# Editing a minibinder against a Bacillaceae acetyltransferase

The target is a GCN5-related N-acetyltransferase from Bacillaceae, and its partner here was a helical minibinder of 68 residues.

Target sequence: MHIRHVEKPGTLDEINGITNLMMERIHTLSTDTSEITMHKTVSQALTPGTRSDFFIAVNSEGTIIGAIFLNRNIGLDHGGEYIWLNELYVRKDHRKQGIARKMLMAVVHWAENEGYKAIELETGMNNEATKKLYNSLGFYDVISKRYSRALC

Starting binder: MELTDEEIDFAFDMIFLRDDYKGGEINKEEAKEQLDELVSQGSEEIKESIYKDKNLKEFYEEIKELLN

The predicted pose of the binder on its target:
């Protein structure tokens, strides 16, 4: 198993493998995103010149078994660019191998080396246990409320 | 107290299990079975962390309560 930053635009095999992994995640989250829409969105995210990136975990057989999806943002308060970590997922049959931690730390190391100001993420589980988890990874909690409005 | 790498890895696995249940991928009985299996395969460090009022106890209790 190895972890790597996907070079844009990504190969067809990479786009297909990420799409297949994200479709497994979509079923877990009970959303209605189609495979065709997911494939198009993954391909769009890997278009050269975009501010989105993937890190992937690949097993010895060449299968994509984990992914982090992130966006590079300009933060006026940060005084530069920072990383927003949008997705972190490990394939169901490849859990119990520390892949989530390894992928996250690979992103942290990359971001430090590239000179980003911060890495930020949001979790639906905002409790003391989740805080201890992310504190152990070098994150501190920021308390805020997120509001959303759909646009037609 | 900082979590060890092993404790971090176990915590992520519990979060994934919870997400599978909440998303409907597995039912309550399957989730209970998978949680039991996850704990049984854990090292002595993990079992101590869960049962001896240490780092993972709150994670474990929250998942167990969800499946109650």
């Amino acid at each position: 198993m190895h972890i790597r930053h996907v070079e844009k635009p990504g190969t067809l095999d990479e786009i297909n493998g990420i799409t297949n992994l994200m479709m497994e995640r979509i079923h877990t989250l009970s959303t209605d995103t189609s495979e065709i829409t997911m494939h198009k969105t993954v391909s769009q995210a890997l278009t050269p010149g975009t501010r989105s990136d993937f890190f992937i975990a690949v097993n010895s057989e060449g299968t994509i078994i984990g992914a982090i999806f992130l966006n590079r943002n300009i933060g006026l308060d940060h005084g530069g660019e920072y990383i927003w970590l949008n997705e972190l997922y490990v394939r169901k049959d490849h859990r119990k191998q520390g892949i989530a931690r390894k992928m996250l730390m690979a992103v942290v190391h990359w971001a430090e080396n590239e000179g980003y100001k911060a890495i930020e993420l949001e979790t639906g589980m905002n409790n003391e246990a989740t805080k201890k988890l992310y504190n152990s990874l070098g994150f501190y909690d920021v308390i805020s409320k997120r509001y959303s409005r759909a646009l037609c | 107290m900082e979590l060890t790498d092993e404790e971090i890895d176990f915590a992520f696995d519990m979060i994934f299990l919870r997400d599978d249940y909440k998303g409907g991928e597995i039912n309550k009985e399957e989730a209970k079975e998978q949680l039991d299996e996850l704990v049984s395969q854990g090292s002595e460090e993990i079992k101590e962390s869960i049962y001896k009022d240490k780092n993972l106890k709150e994670f474990y209790e929250e998942i167990k309560e969800l499946l109650n």

The target's site combined a hydrophobic surface (Leu88, Val90, Ala100, Leu133, Tyr134 and Leu137) with the basic residues Lys92, Arg95, Lys96, Arg101 and Lys132, plus a loop carrying Met125. The starting binder laid its first helix across this surface, with its second and fourth helices at the edges.

All structures and binding outcomes here are computational estimates, and none has been measured. A script chose the edits, always in the binder, and each mutant was built from and compared with the best design so far, called the reference.

## 1. L3F/F16L/F59M

The binder bearing L3F/F16L/F59M was predicted to stick to the target about as well as the reference. In the N-terminal loop, Phe3 kept leucine's contacts with the target's Lys132 and Leu133 but lost a backbone hydrogen bond to Ser136. Leu16, in the first helix, gave up the target's Leu88 and Ala100 and picked up Tyr89, while Met59, in the fourth, added Leu133. These hydrophobic swaps may have balanced out, and none was kept.

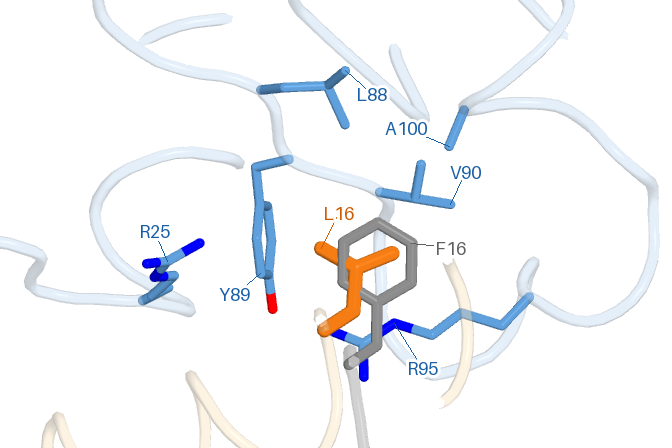
F16L beside the target's Leu88, Tyr89, Val90 and Arg95, with the old side chain in gray, the new one in orange and target residues in blue. In every panel, a dashed line is a polar contact in that particular model; some don't hold up in repeat predictions, and the text doesn't count them.

## 2. L3R/D5G/F16Y/R18I

When it came to L3R/D5G/F16Y/R18I, predicted binding got much worse. Arg3 lost the target's Lys132 and Leu133, plausibly because a positive charge suits neither neighbor, and Gly5 forfeited a salt bridge to Arg101. Tyr16 traded the target's Leu88 for Tyr89, and Ile18 touched Met125 as arginine had.

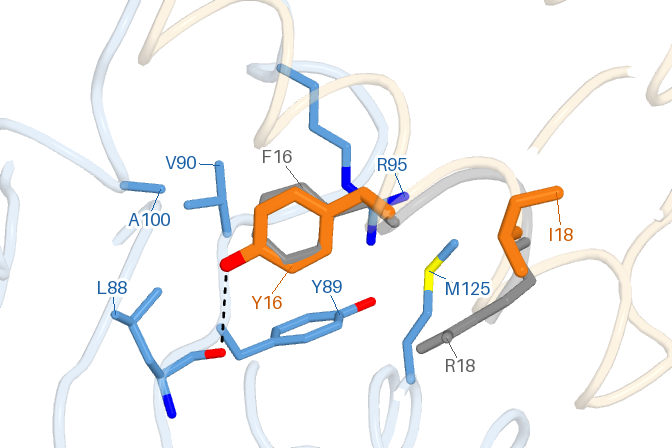
F16Y and R18I near the target's Tyr89, Val90, Arg95 and Met125.

## 3. E2F/F12L/F16V/R18A

E2F/F12L/F16V/R18A sharply weakened predicted binding, leaving no reliable model of the complex. The binder's Phe12 had nestled among the target's Ala100, Arg101, Leu133, Tyr134 and Leu137, with Phe16 one helical turn along. Shrinking both probably removed too much of the hydrophobic center, though positions 2 and 18 changed too.

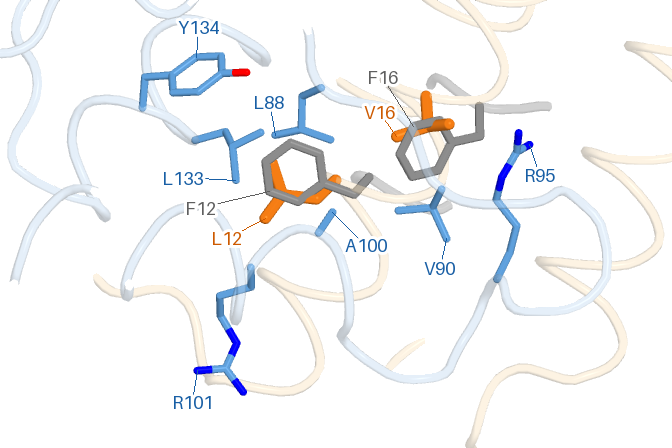
F12L and F16V with the target's Val90, Ala100, Leu133 and Tyr134.

## 4. L3V/F16D/R18L/E58F

The L3V/F16D/R18L/E58F mutant was predicted to hold the target far less well than the reference. Asp16 formed a salt bridge with the target's Arg95 but abandoned Leu88, Val90 and Ala100, apparently a poor trade. The shorter Val3 reached only the target's Ser136, Phe58 replaced a salt bridge to Lys132 with simple contact, and Leu18 stayed against Met125.

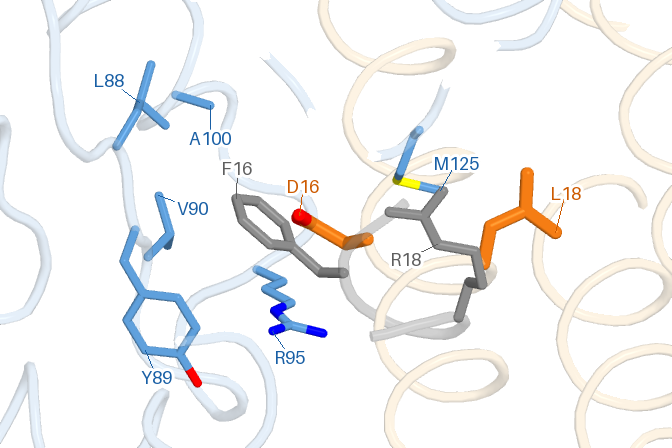
F16D and R18L near the target's Leu88, Val90, Arg95 and Met125.

## 5. L3F/R18W/F59K/E62D

With L3F/R18W/F59K/E62D, modelled binding got worse. Lys59 gained a hydrogen bond to the target's Thr130, but Asp62, one carbon shorter than glutamate, lost both Met125 and the hydrogen bond to Asn127. Phe3 and Trp18 largely kept their predecessors' partners. The binder's unedited Phe12 also slipped from the target's Arg101 and Leu133, which may have added to the cost.

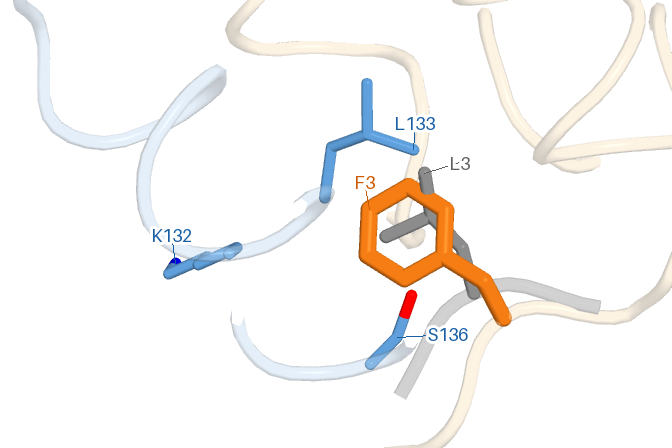
L3F beside the target's Lys132, Leu133 and Ser136.

## 6. L3Q/R18F/F59Y/E62D

L3Q/R18F/F59Y/E62D weakened predicted binding. Tyr59 extended its reach from the target's Ala129 to Met125 and Thr130, and Phe18 remained on Met125. However, polar Gln3 let go of the target's Lys132 and Leu133, and Asp62 again made no hydrogen bond to Asn127. Those losses seem to have outweighed the added contact.

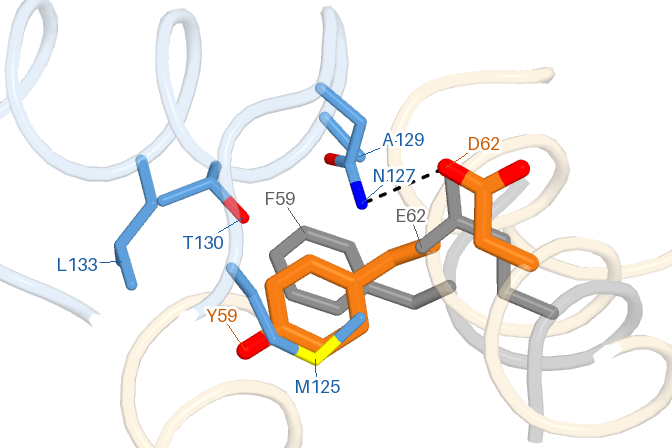
F59Y and E62D by the target's Met125, Asn127, Ala129 and Thr130.

## 7. L3F/F16M/Q41D/F59M

The binder bearing L3F/F16M/Q41D/F59M was predicted to stick better than the reference, and replaced it. In the second helix, Asp41 turned glutamine's hydrogen bond with the target's Lys96 into a salt bridge. Phe3 preserved leucine's contacts, including the backbone bond to the target's Ser136, and flexible Met59 spread over Met125, Ala129 and Thr130. Met16 held just the target's Val90 and Arg95.

Mutant 1 had shared L3F and F59M without a gain. That points toward Asp41 or Met16, but does not separate them.

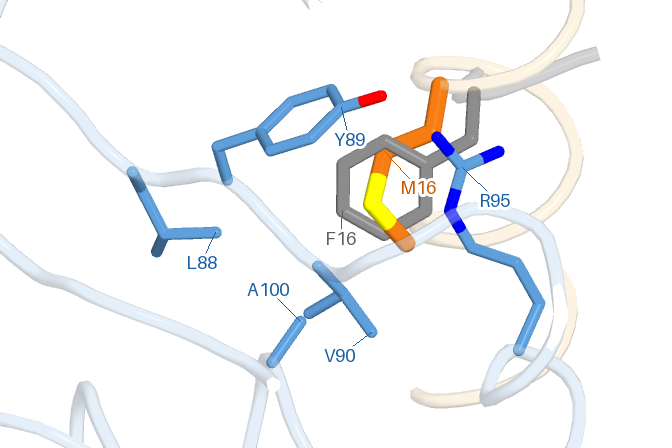
F16M among the target's Leu88, Val90, Arg95 and Ala100.

## 8. M1V/D5E/M16Q/D19P

As for M1V/D5E/M16Q/D19P, predicted binding got worse. Gln16 hydrogen-bonded to the backbone of the target's Leu88 and Val90, and Glu5 kept the salt bridge to Arg101, but Val1 lost a backbone bond to Lys132. The binder's Asp20 also parted from the target's Lys92 and Arg95. Proline cannot donate a helical hydrogen bond, so Pro19 may have disturbed its neighbor.

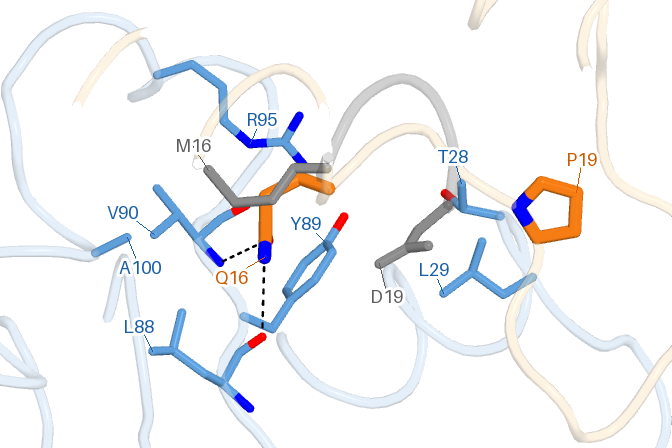
M16Q and D19P near the target's Thr28, Leu88, Val90 and Arg95.

## 9. M1W/F3E/D9Y/D13Q

M1W/F3E/D9Y/D13Q greatly weakened computed binding, and the binder could not be placed with confidence. In the reference, Asp9 had paired with the target's Arg101 and Asp13 had bonded to the backbone of Lys96. Removing both acids from this basic region was probably costly, as was putting Glu3 where a ring had covered the target's Leu133. Trp1's part was unclear.

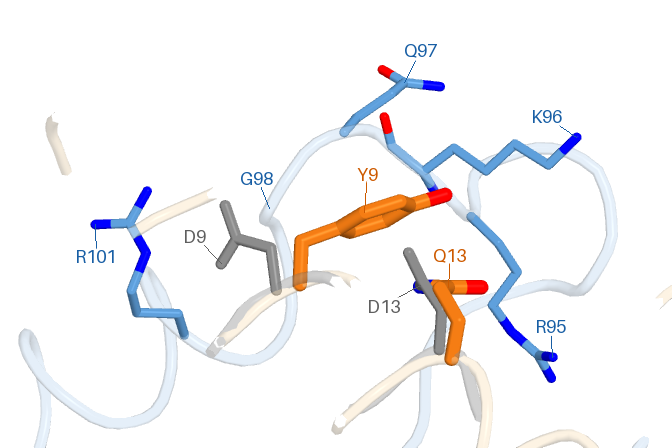
D9Y and D13Q, overlaid on the reference's pose, near the target's Lys96, Gly98 and Arg101.

## 10. E2N/F12Y/D13Q/M16D

The E2N/F12Y/D13Q/M16D mutant was expected to bind far worse than the reference, again without a dependable pose. Tyr12 added a hydroxyl to a ring that had sat in a mostly nonpolar pocket, and Asp16 put a charge where methionine had met the target's Val90. Burying polar groups is expensive, a likely explanation, although Asn2 and Gln13 may have contributed.

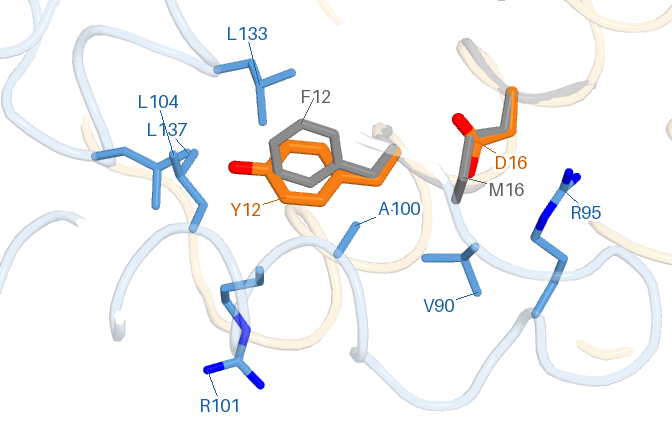
F12Y and M16D, overlaid on the reference's pose, with the target's Val90, Arg95, Ala100 and Leu133.

## 11. E2D/D20P/L38E/E62M

With E2D/D20P/L38E/E62M, predicted binding got much worse, and no trustworthy complex emerged. Pro20 removed the acid that had paired with the target's Arg95, and Met62 lacked the carboxylate that had bonded to Asn127. Leu38, which had rested against the target's Lys96, became charged. Even with its hydrophobic center unedited, the binder appeared to depend on its edges.

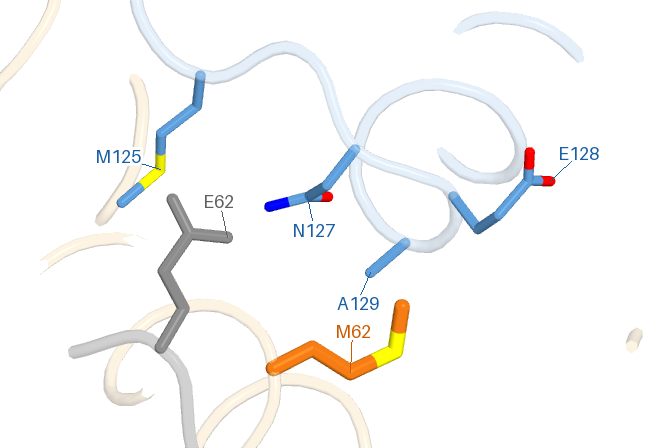
E62M beside the target's Met125, Asn127, Glu128 and Ala129.

## 12. F3Y/E37S/L38E

F3Y/E37S/L38E weakened modelled binding. Tyr3 added a hydrogen bond to the backbone of the target's Ala129, while losing the one to Ser136. Ser37 bonded to the target's Lys96, and Glu38 touched that lysine without forming a salt bridge. The contacts offered no clear explanation for the decline.

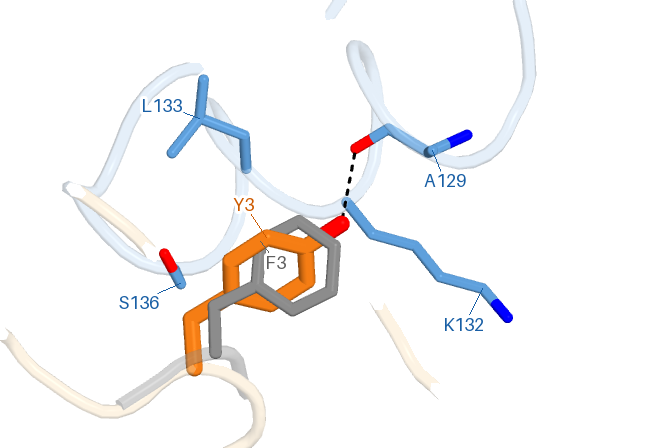
F3Y with the target's Ala129, Lys132, Leu133 and Ser136.

## 13. F3Y/G23Y/E62N

The binder bearing F3Y/G23Y/E62N was predicted to stick far less well than the reference. This time Tyr3 touched only the target's Ser136, leaving Lys132 and Leu133. Tyr23 leaned on the target's His27 in place of glycine's backbone bond, and Asn62 only grazed Asn127. The shorter side chain at 62 probably lacked glutamate's reach, as aspartate had.

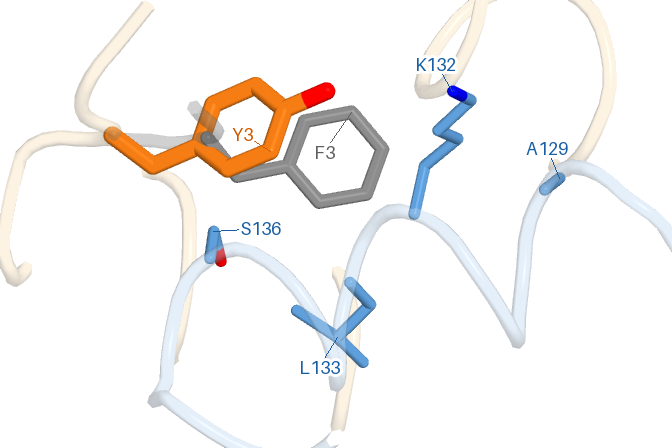
F3Y near the target's Lys132, Leu133 and Ser136.

## 14. D9N/R18H/E37P/M59P

When it came to D9N/R18H/E37P/M59P, computed binding got much worse. Neutral Asn9 lost the salt bridge to the target's Arg101, and Pro59 retained only Ala129 from methionine's contacts. His18 added the target's Gly124 and Pro37 made a backbone bond to Lys96, but these evidently could not offset the losses and the likely strain of prolines in two helices.

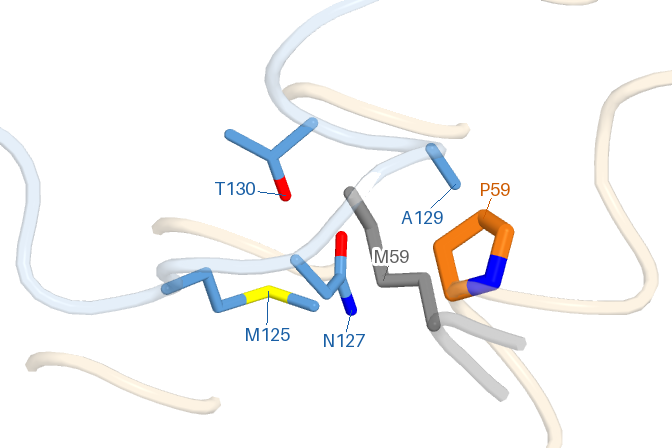
M59P by the target's Met125, Ala129 and Thr130.

## 15. E2L/I15M/R18H/G23N

E2L/I15M/R18H/G23N improved predicted binding, and this mutant became the reference. Leu2 and His18 kept the existing contacts with the target's Ser136 and Met125. Met15 brushed the target's Thr123 and Tyr134 as well as isoleucine's neighbors, Met125 and Leu133. Asn23 lost the backbone bond to the target's His27, while the binder's Glu25 settled against the target's Arg25 and Ile26.

These modest shifts did not single out a cause. His18 had also appeared in mutant 14, so it was no guarantee of a gain.

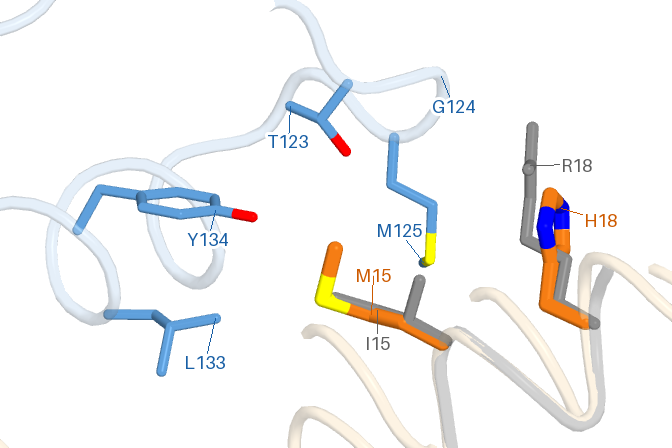
I15M and R18H near the target's Thr123, Met125, Leu133 and Tyr134.

## 16. D9G/F12L/L17Y/E37D

The D9G/F12L/L17Y/E37D mutant was predicted to bind far worse than the reference. Leu12 still met the target's Ala100 and Arg101 but fell short of Tyr134 and Leu137, suggesting an underfilled pocket. Gly9 gave up the salt bridge to the target's Arg101. Tyr17's firmer contact with the target's Arg95 did not compensate, and Asp37 stayed marginal.

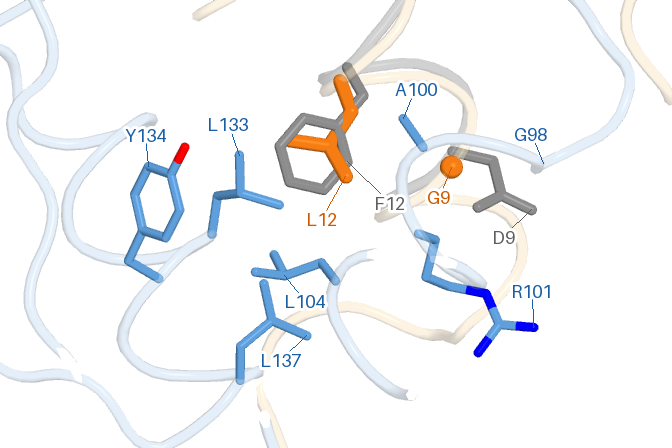
F12L and D9G with the target's Ala100, Arg101, Tyr134 and Leu137.

## 17. F12R/M16E/E58A

With F12R/M16E/E58A, modelled binding fell steeply, and the binder found no convincing position. Two hydrophobic side chains at the heart of the interface became charged, which probably made them costly to bury. Ala58 also removed a glutamate that, in the reference, had hydrogen-bonded to the backbone of the target's Glu128 and Ala129.

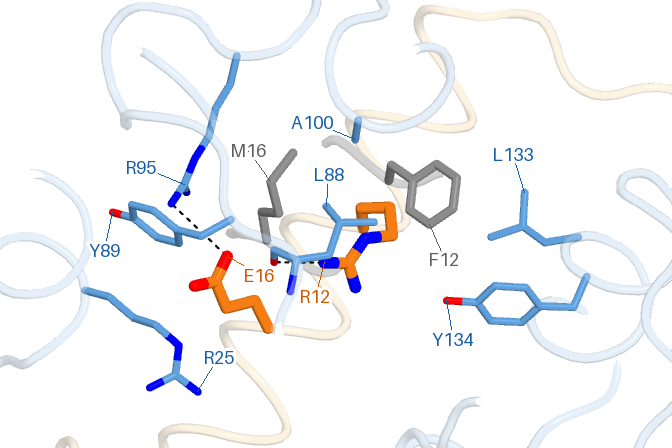
F12R and M16E near the target's Leu88, Arg95, Ala100 and Leu133.

## 18. F3L/M16F/H18R

F3L/M16F/H18R, which restored three starting residues, weakened predicted binding. Leu3 and Arg18 preserved the reference's contacts, and Phe16 touched more of the target than methionine had, adding Leu88, Tyr89 and Ala100. The contacts did not account for the result, a reminder that touching more residues need not make a better design.

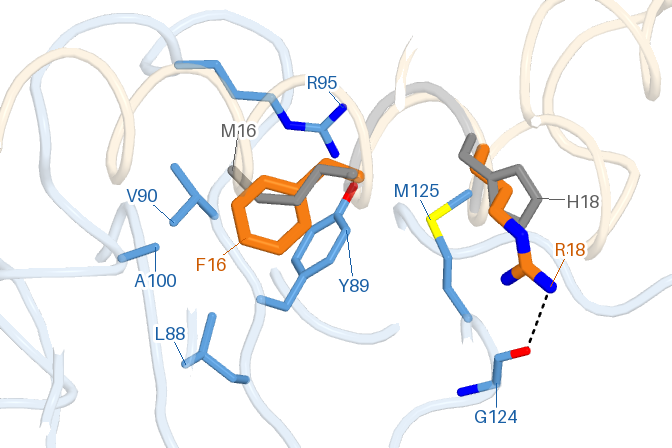
M16F and H18R with the target's Leu88, Tyr89, Val90 and Met125.

## 19. M1S/M16L/E25A

The binder bearing M1S/M16L/E25A was predicted to stick better than the reference, and its edits were kept. Leu16 added the target's Tyr89 to Val90 and Arg95, while Ser1, like methionine, hardly reached Lys132. The binder's Ala25 stayed against the target's Arg25 but gave up a backbone contact with Ile26 and a salt bridge to Lys92, so these were apparently dispensable. Leucine may have fitted more snugly, though no mutant tested that edit alone.

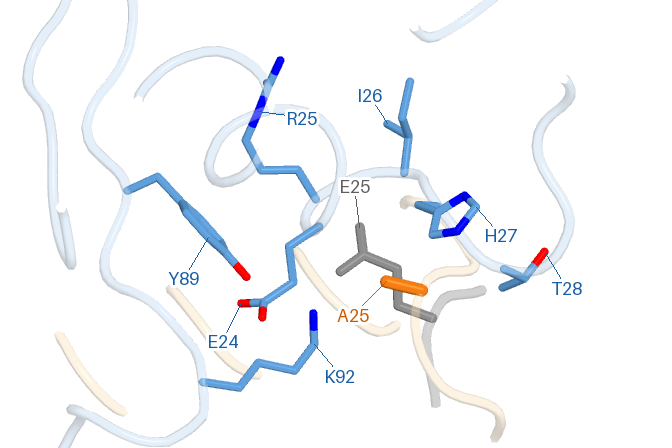
E25A beside the target's Arg25, Ile26 and Lys92.

## The resulting design

Mutant 19 was the best overall, with a confidently modelled interface and far better predicted binding than the start. It combined the edits of mutants 7, 15 and 19, amounting to M1S/E2L/L3F/I15M/F16L/R18H/G23N/E25A/Q41D/F59M.

Final binder: SLFTDEEIDFAFDMMLLHDDYKNGAINKEEAKEQLDELVSDGSEEIKESIYKDKNLKEMYEEIKELLN

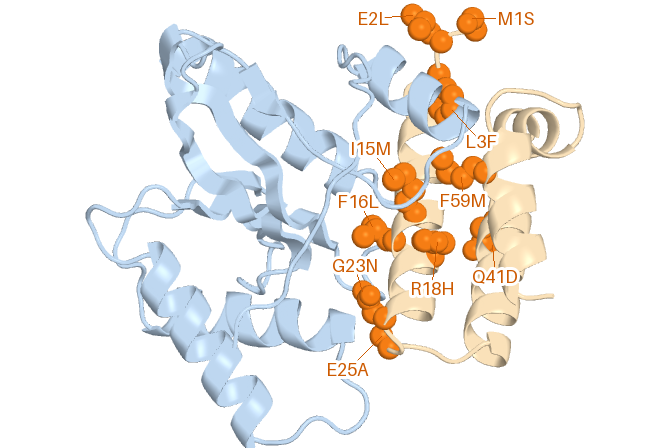
The final complex, with the target in pale blue, the binder in pale orange and side chains that differ from the start as orange spheres.

## What this target wants from a binder

The predictions favor a hydrophobic stripe along the binder's first helix. Its anchor is Phe12, set among the target's Ala100, Leu104, Leu133, Tyr134 and Leu137 and supported by the binder's Ile8 and Ala11. Every mutant that replaced it fared far worse, though always alongside other edits. The better designs had leucine or methionine at 16 against the target's Val90, phenylalanine at 3 over Leu133, and methionine at 59 by Met125 and Ala129.

Around that stripe, the models favor acids facing the target's basic residues: Asp5 and Asp9 for Arg101, Asp20 for Arg95, and Asp41 for Lys96. They also favor keeping Asp13, Glu58 and Glu62 for their hydrogen bonds to the target's backbone and Asn127.

The predictions argue against polar or charged side chains at binder positions 3, 12 and 16, shortening Glu62, neutralizing Asp9, and placing prolines in helices. Since edits always came in groups, these are patterns across mutants, and each single residue's contribution remains an inference.